# Substitutions in a nanobody against a Herpetosiphon Nudix protein

The target is a Nudix hydrolase domain-containing protein from Herpetosiphon.

Target sequence: MQQIPRHIVTVAGGVFNQAGEILLLQSPRGGWEFPGGQVEVGESLPKALAREIFEETGVYATIERLVGVSSNLALGSVNLDFRCLYQAGQLTTSAESLAVEWIEPSQAFNVVQRPAIRARLQTMLNPCPSVSYRAYSVASRELGAAYELHTEHNF

Starting nanobody, numbered sequentially along the chain: QVQLQESGGGLVQAGGSLRLSCAVSGSSFSKYLVGWYRQAPGKQREFVASITGGGITGYRDSVKGRFTISRDNAKNTVYLQMNSLKPEDTAVYYCNAKLLEEIYLGDAPQYWGQGTQVTVSS

Co-folded model of the target and the binder:
Amino acid sequence: MQQIPRHIVTVAGGVFNQAGEILLLQSPRGGWEFPGGQVEVGESLPKALAREIFEETGVYATIERLVGVSSNLALGSVNLDFRCLYQAGQLTTSAESLAVEWIEPSQAFNVVQRPAIRARLQTMLNPCPSVSYRAYSVASRELGAAYELHTEHNF
Amino acid sequence: QVQLQESGGGLVQAGGSLRLSCAVSGSSFSKYLVGWYRQAPGKQREFVASITGGGITGYRDSVKGRFTISRDNAKNTVYLQMNSLKPEDTAVYYCNAKLLEEIYLGDAPQYWGQGTQVTVSS
Repeated sequence: MQQIPRHIVTVAGGVFNQAGEILLLQSPRGGWEFPGGQVEVGESLPKALAREIFEETGVYATIERLVGVSSNLALGSVNLDFRCLYQAGQLTTSAESLAVEWIEPSQAFNVVQRPAIRARLQTMLNPCPSVSYRAYSVASRELGAAYELHTEHNF
Repeated sequence: QVQLQESGGGLVQAGGSLRLSCAVSGSSFSKYLVGWYRQAPGKQREFVASITGGGITGYRDSVKGRFTISRDNAKNTVYLQMNSLKPEDTAVYYCNAKLLEEIYLGDAPQYWGQGTQVTVSS
């Protein structure tokens, strides 16, 4: 039996409301981050994103576009970042979140601490016409985990 | 597949109230996210409020606490109760329907009503 490489595929959404604020959630150990999560087997990327956004925040959102792709070489994951637009829902927390809030873009860099998330936040707030790509290494999702950027490119 | 008919617009004094109605004909009323948008002359159309088949709502910040969206499944109708009206609420109000299960796709089919005028005098 040929060994098949295994990667974890994740999706995340920068969800914007009409005031231009971005939806962030505060995890207990990883700080402020985008809603998102793992894509299940048999699940499309847009479906996974819609499911994770709703489960974690109570929000229904429309995907505007793909803005970023990242490889976390330490965890063997590929993450896809989408810019999204709020459609309905009231903010709710989940078992994995301390808070779910609309954050003004001018304040988002003040609250997002993890370097990988800050890099992706830059792309969410100021997307280029092409898709931004990053390969980096981070061994855990906790605050303070070492971050090493290997490659950055716009396709 | 879906047709929308707005009613309830008109002229009202500042501080007054109006209730807009959106009658939704066609199949599967409960499967649509129904919303209200408005457009003042020379401005872009903007989101006002929305409601899912299950009653989950969303509001533009400037209307929270003043406007209430609701639905009546027996009448296939969505209402927008507009209280404490201000001159800046003056606009043509449009009803919109999008299929909720496809909402995550930006190009999902959507349907618009013809609009109803709301004018708030000072």

All structures here are computed, and every gain or loss in binding is an estimate rather than a measurement.

## L33F

L33F, in the nanobody's CDR1, is predicted to bind worse than the starting design. Leu33 only grazes target Gln87 and Ala88, and with phenylalanine the model cannot place the nanobody reliably. A rigid ring may be too bulky beside this target strand. The starting sequence remains the working design.

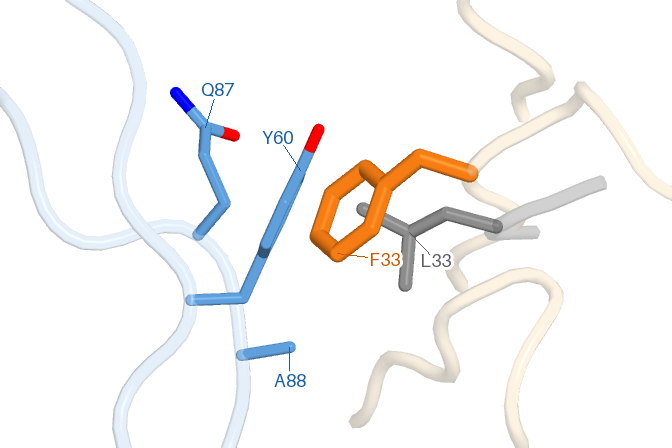
L33F near target Tyr60, Gln87 and Ala88, with the old side chain gray, the new one orange and target residues blue. Each close-up shows one of several predicted models, with close polar atoms joined by dashes; some don't hold up in repeat predictions, and the text doesn't count them.

## Y104R

Predicted affinity decreases with Y104R, in CDR3. Tyr104 lies against Pro46, Lys47 and Ala50 on a target helix, while its backbone hydrogen-bonds to that of target Ile63. The arginine variant has no dependable docking arrangement. It plausibly suffers from losing the ring and bringing a positive charge near target Lys47, so Tyr104 stays.

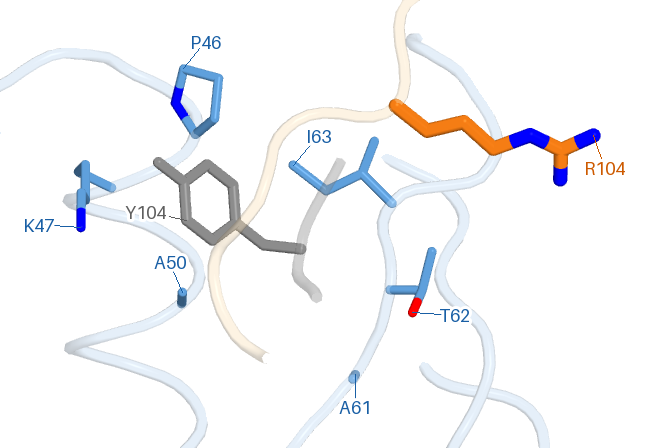
Y104R overlaid on the earlier pose, with target Pro46, Lys47, Ala50 and Ile63.

## G58N

The CDR2 substitution G58N is predicted to bind far better. Gly58, lacking a side chain, makes only marginal contact with target Tyr86, Ala88 and Gly89, whereas asparagine rests against Tyr86. Nanobody Leu33 also settles against target Ala88.

Some contacts disappear: nanobody Ser50 and Thr57 lose hydrogen bonds to the backbones of target Gln87 and Gly89, respectively, and nanobody Ile56 leaves target Tyr60. The benefit may therefore reflect a shift in how the nanobody sits as well as the added side chain. This candidate becomes the working design.

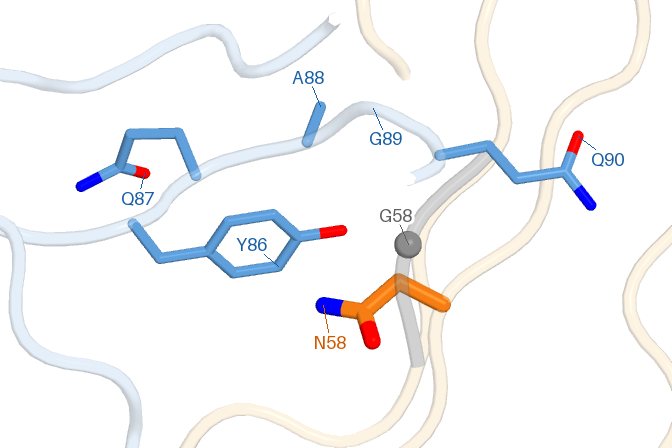
G58N beside the target stretch from Tyr86 to Gln90.

## I103L

With I103L, in CDR3, the nanobody is less likely to bind, by the model. Both isoleucine and leucine lean on target Gln87 and hydrogen-bond through their backbone to target Thr62, so the contacts do not explain the decline. Isoleucine branches closer to the backbone, which may suit the local shape. It is retained.

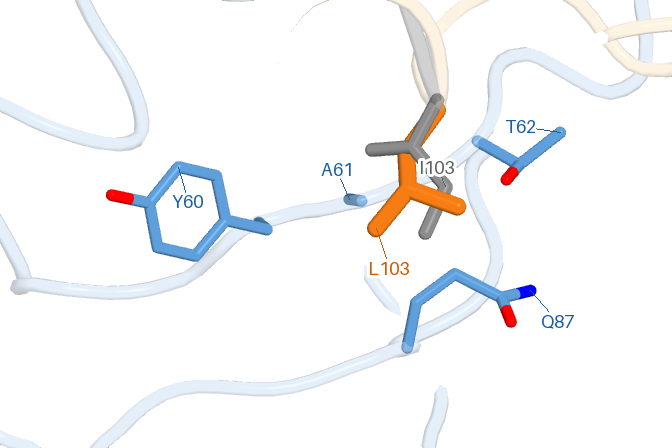
I103L with target Tyr60, Ala61, Thr62 and Gln87.

## L100F

L100F, also in CDR3, is predicted to be severely damaging. Leu100 presses against the ring of target Tyr60, and the phenylalanine variant yields no trustworthy complex. Two aromatic rings can pair well, but this spot may favor a smaller, aliphatic partner. The substitution is dropped.

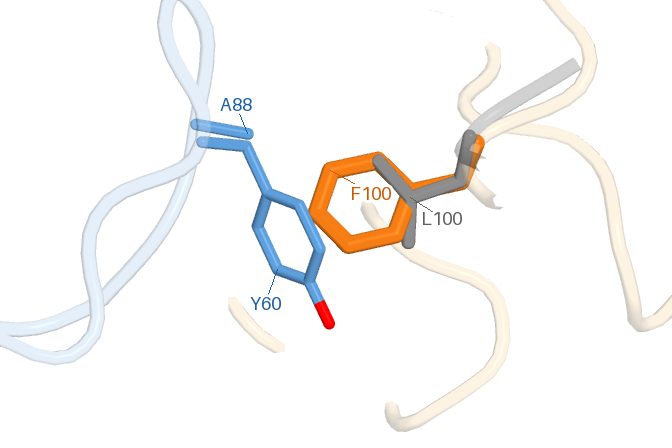
L100F overlaid on the earlier pose, near target Tyr60 and Ala88.

## L100P

Predicted affinity decreases sharply with L100P. Leucine's contact with target Tyr60 gives way to a complex too uncertain to interpret. Proline has less reach, lacks a backbone NH and restricts the chain, any of which could disturb CDR3. The working design is unchanged.

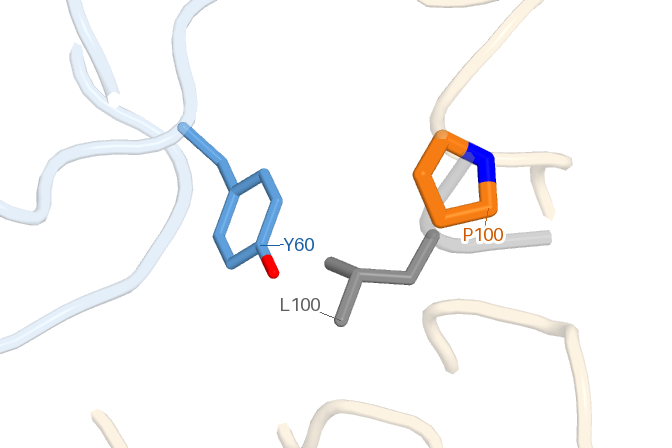
L100P next to target Tyr60.

## Y104F

The Y104F candidate is predicted to bind much worse. Phenylalanine keeps the ring that meets target Pro46, Lys47 and Ala50, yet the model finds no convincing placement. Only the hydroxyl is removed, which suggests that it matters. The known hydrogen bond of Tyr104 uses its backbone, however, so the contacts leave this large loss unexplained. Tyrosine is kept.

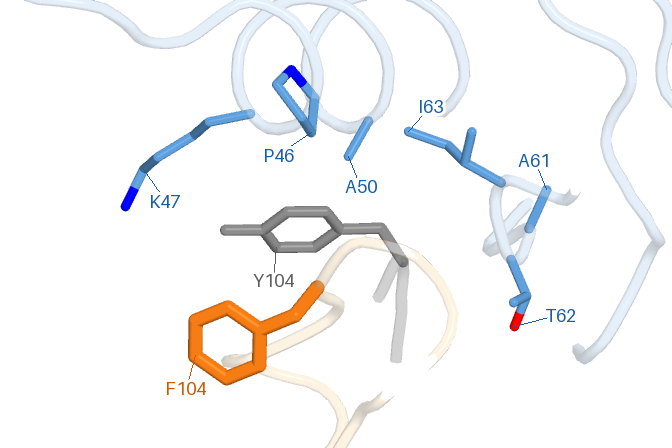
Y104F overlaid on the earlier pose, with target Pro46, Lys47, Ala50 and Ile63.

## K98M

K98M, in CDR3, makes the nanobody far less likely to bind, by the model. Lys98 hydrogen-bonds to target Gln87. Methionine is similarly long and flexible but has no amino group to donate that bond, and the variant's position on the target is uncertain. The polar, charged tip seems useful, and lysine stays.

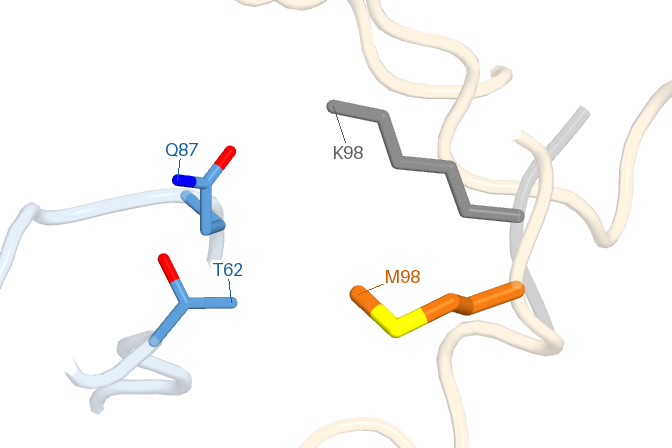
K98M near target Thr62 and Gln87.

## I103T

I103T is predicted to be strongly damaging. Ile103 contacts target Gln87 and makes a backbone hydrogen bond to target Thr62, but no reliable complex emerges with threonine. Threonine shares isoleucine's early branch while being smaller and polar, so branching alone appears insufficient. The candidate is set aside.

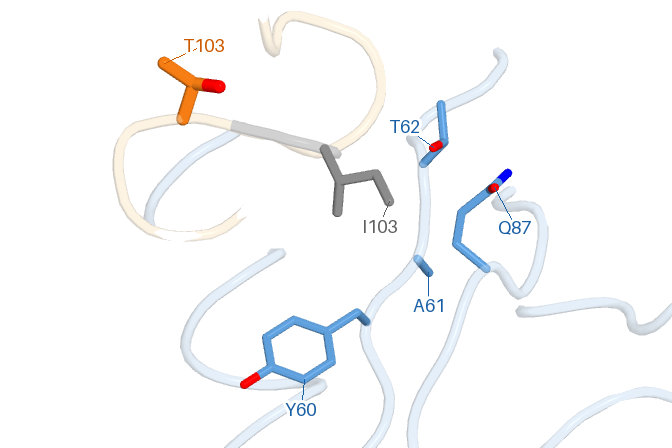
I103T overlaid on the earlier pose, with target Tyr60, Thr62 and Gln87.

## L100H

A large decrease in predicted affinity follows L100H. Leucine offers target Tyr60 a nonpolar surface, while histidine brings a flat, polar ring and leaves the docking unresolved. Together with the phenylalanine result, this suggests that rings fit poorly here. The substitution is not adopted.

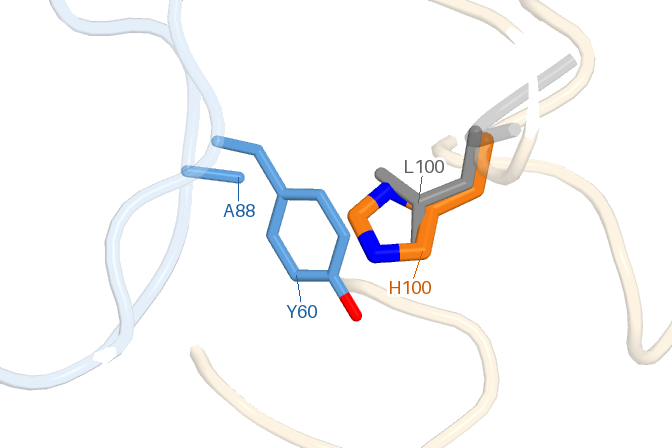
L100H overlaid on the earlier pose, near target Tyr60 and Ala88.

## Y104N

The nanobody is predicted to bind far worse with Y104N. Asparagine is too short to reproduce tyrosine's broad contact with target Pro46, Lys47 and Ala50, and the model cannot settle on a binding mode. Neither a polar group alone nor a ring alone seems to replace Tyr104, which remains.

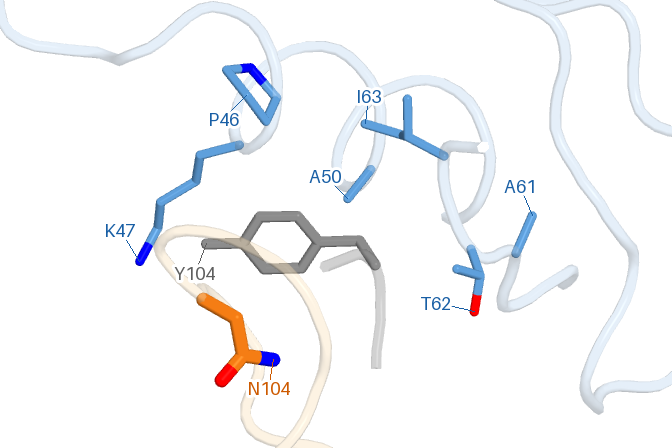
Y104N overlaid on the earlier pose, with target Pro46, Lys47, Ala50 and Ile63.

## L100I

L100I is predicted to be advantageous. Isoleucine lies against target Tyr60 just as leucine does, so no new contact accounts for the gain. It keeps the same size and nonpolar character, and its different branching may give a closer fit. The working design now carries G58N/L100I.

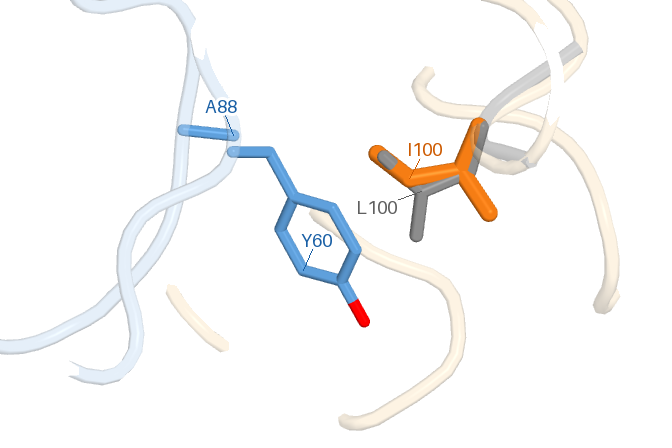
L100I with target Tyr60 and Ala88.

## I56T

Predicted affinity decreases steeply with I56T, in CDR2. In the working design, Ile56 nestles against Gly89 and Gln90 in a target loop. The threonine variant cannot be placed with confidence, perhaps because its smaller, more polar side chain covers that loop poorly. Ile56 is retained.

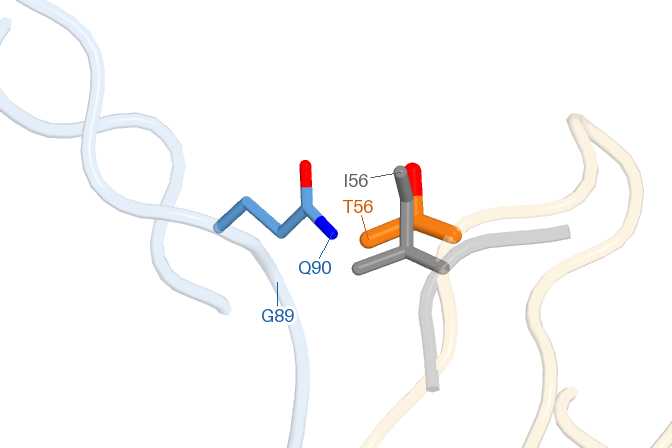
I56T beside target Gly89 and Gln90.

## I103T in the G58N/L100I background

Here too, I103T is predicted to bind much worse. Ile103 still meets target Thr62 and Gln87, and threonine again leaves the complex poorly defined. The change at nanobody position 100 does not appear to relieve the need for nonpolar bulk at 103, so the working design stands.

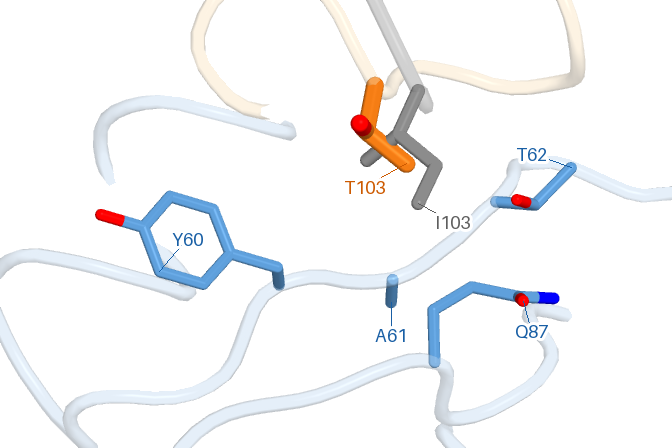
I103T overlaid on the earlier pose, near target Tyr60, Ala61, Thr62 and Gln87.

## N58Q

N58Q makes the nanobody less likely to bind, by the model. In the current working design, Asn58 only brushes target Tyr86 and Gln87. Glutamine, one carbon longer, rests on Tyr86 and hydrogen-bonds to the backbone of Gln87.

These richer contacts do not explain the loss, though holding a more flexible side chain in place may carry a cost. An added hydrogen bond need not improve a design, and Asn58 stays.

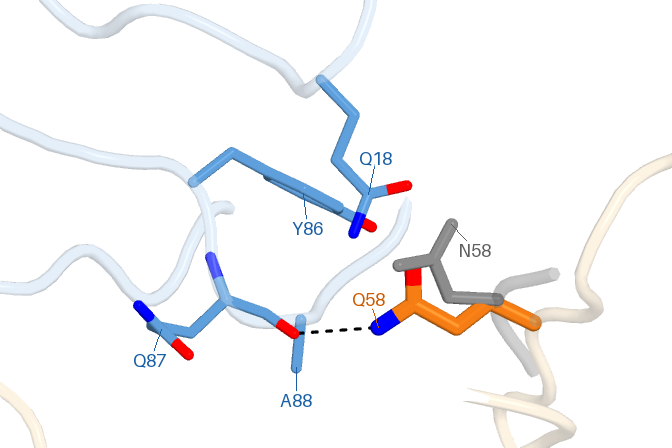
N58Q with target Gln18, Tyr86, Gln87 and Ala88.

## G106M

Predicted affinity increases with G106M, in CDR3. Gly106 scarcely reaches target Thr62 and Ile63, while methionine lies along both and extends to Glu64. Its flexible, nonpolar side chain probably covers strand surface that glycine leaves bare. The working design becomes G58N/L100I/G106M.

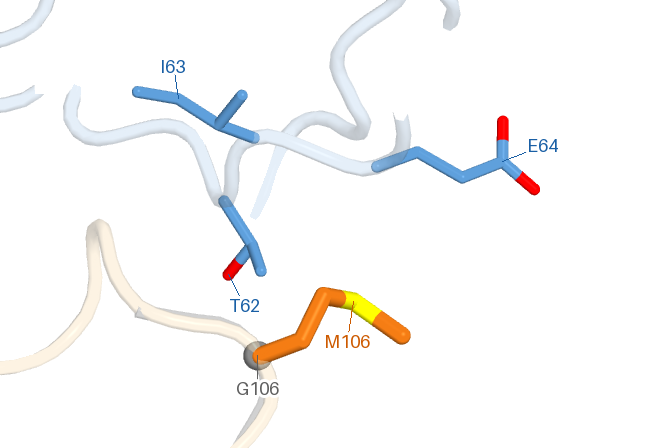
G106M alongside target Thr62, Ile63 and Glu64.

## I100F

The I100F candidate is predicted to bind worse. Ile100 contacts target Tyr60, and phenylalanine keeps that contact while also reaching target Ala88. Meanwhile, nanobody Leu33 loses its own contact with Ala88. The ring may displace a useful neighbor, consistent with phenylalanine's earlier poor showing at this position. Isoleucine is kept.

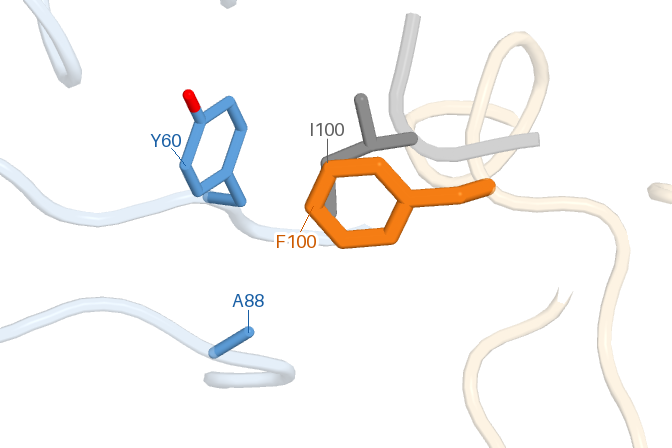
I100F near target Tyr60 and Ala88.

## The resulting design

The best design overall carries G58N/L100I/G106M. It is predicted to bind far better than the starting nanobody, although its modelled interface is only moderately confident.

Final sequence: QVQLQESGGGLVQAGGSLRLSCAVSGSSFSKYLVGWYRQAPGKQREFVASITGGGITNYRDSVKGRFTISRDNAKNTVYLQMNSLKPEDTAVYYCNAKLIEEIYLMDAPQYWGQGTQVTVSS

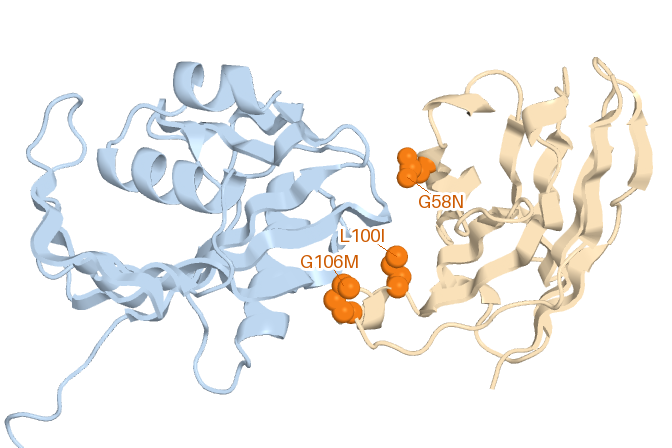
The whole final complex, with the target pale blue, the nanobody pale orange and side chains that differ from the start as orange spheres.

## What this target wants from a binder

The predictions favor a CDR3 that follows the target strand from Tyr60 to Glu64, held by backbone hydrogen bonds from nanobody Ile103 to target Thr62 and from nanobody Tyr104 to target Ile63. Isoleucine is the preferred side chain at 100, against target Tyr60, and at 103, against target Gln87. Tyrosine at 104 covers the helix at target Pro46, Lys47 and Ala50, and methionine at 106 adds contact along target Thr62 to Glu64.

Along target Tyr86 to Gln90, the predictions favor a compact amide at nanobody position 58 beside Tyr86, leucine at 33 against Ala88, and isoleucine at 56 against Gly89 and Gln90. Lysine at 98 is preferred to methionine, although its hydrogen bond to target Gln87 is not among the final modelled contacts.

They disfavor phenylalanine at nanobody position 33, aromatic rings or proline at 100, threonine at 56 or 103, and arginine, phenylalanine or asparagine at 104. Even close relatives, such as leucine at 103 and glutamine at 58, lower predicted affinity. Both favorable additions of bulk replace glycines that already skim the target, while enlarging the other residues tested is predicted to be damaging.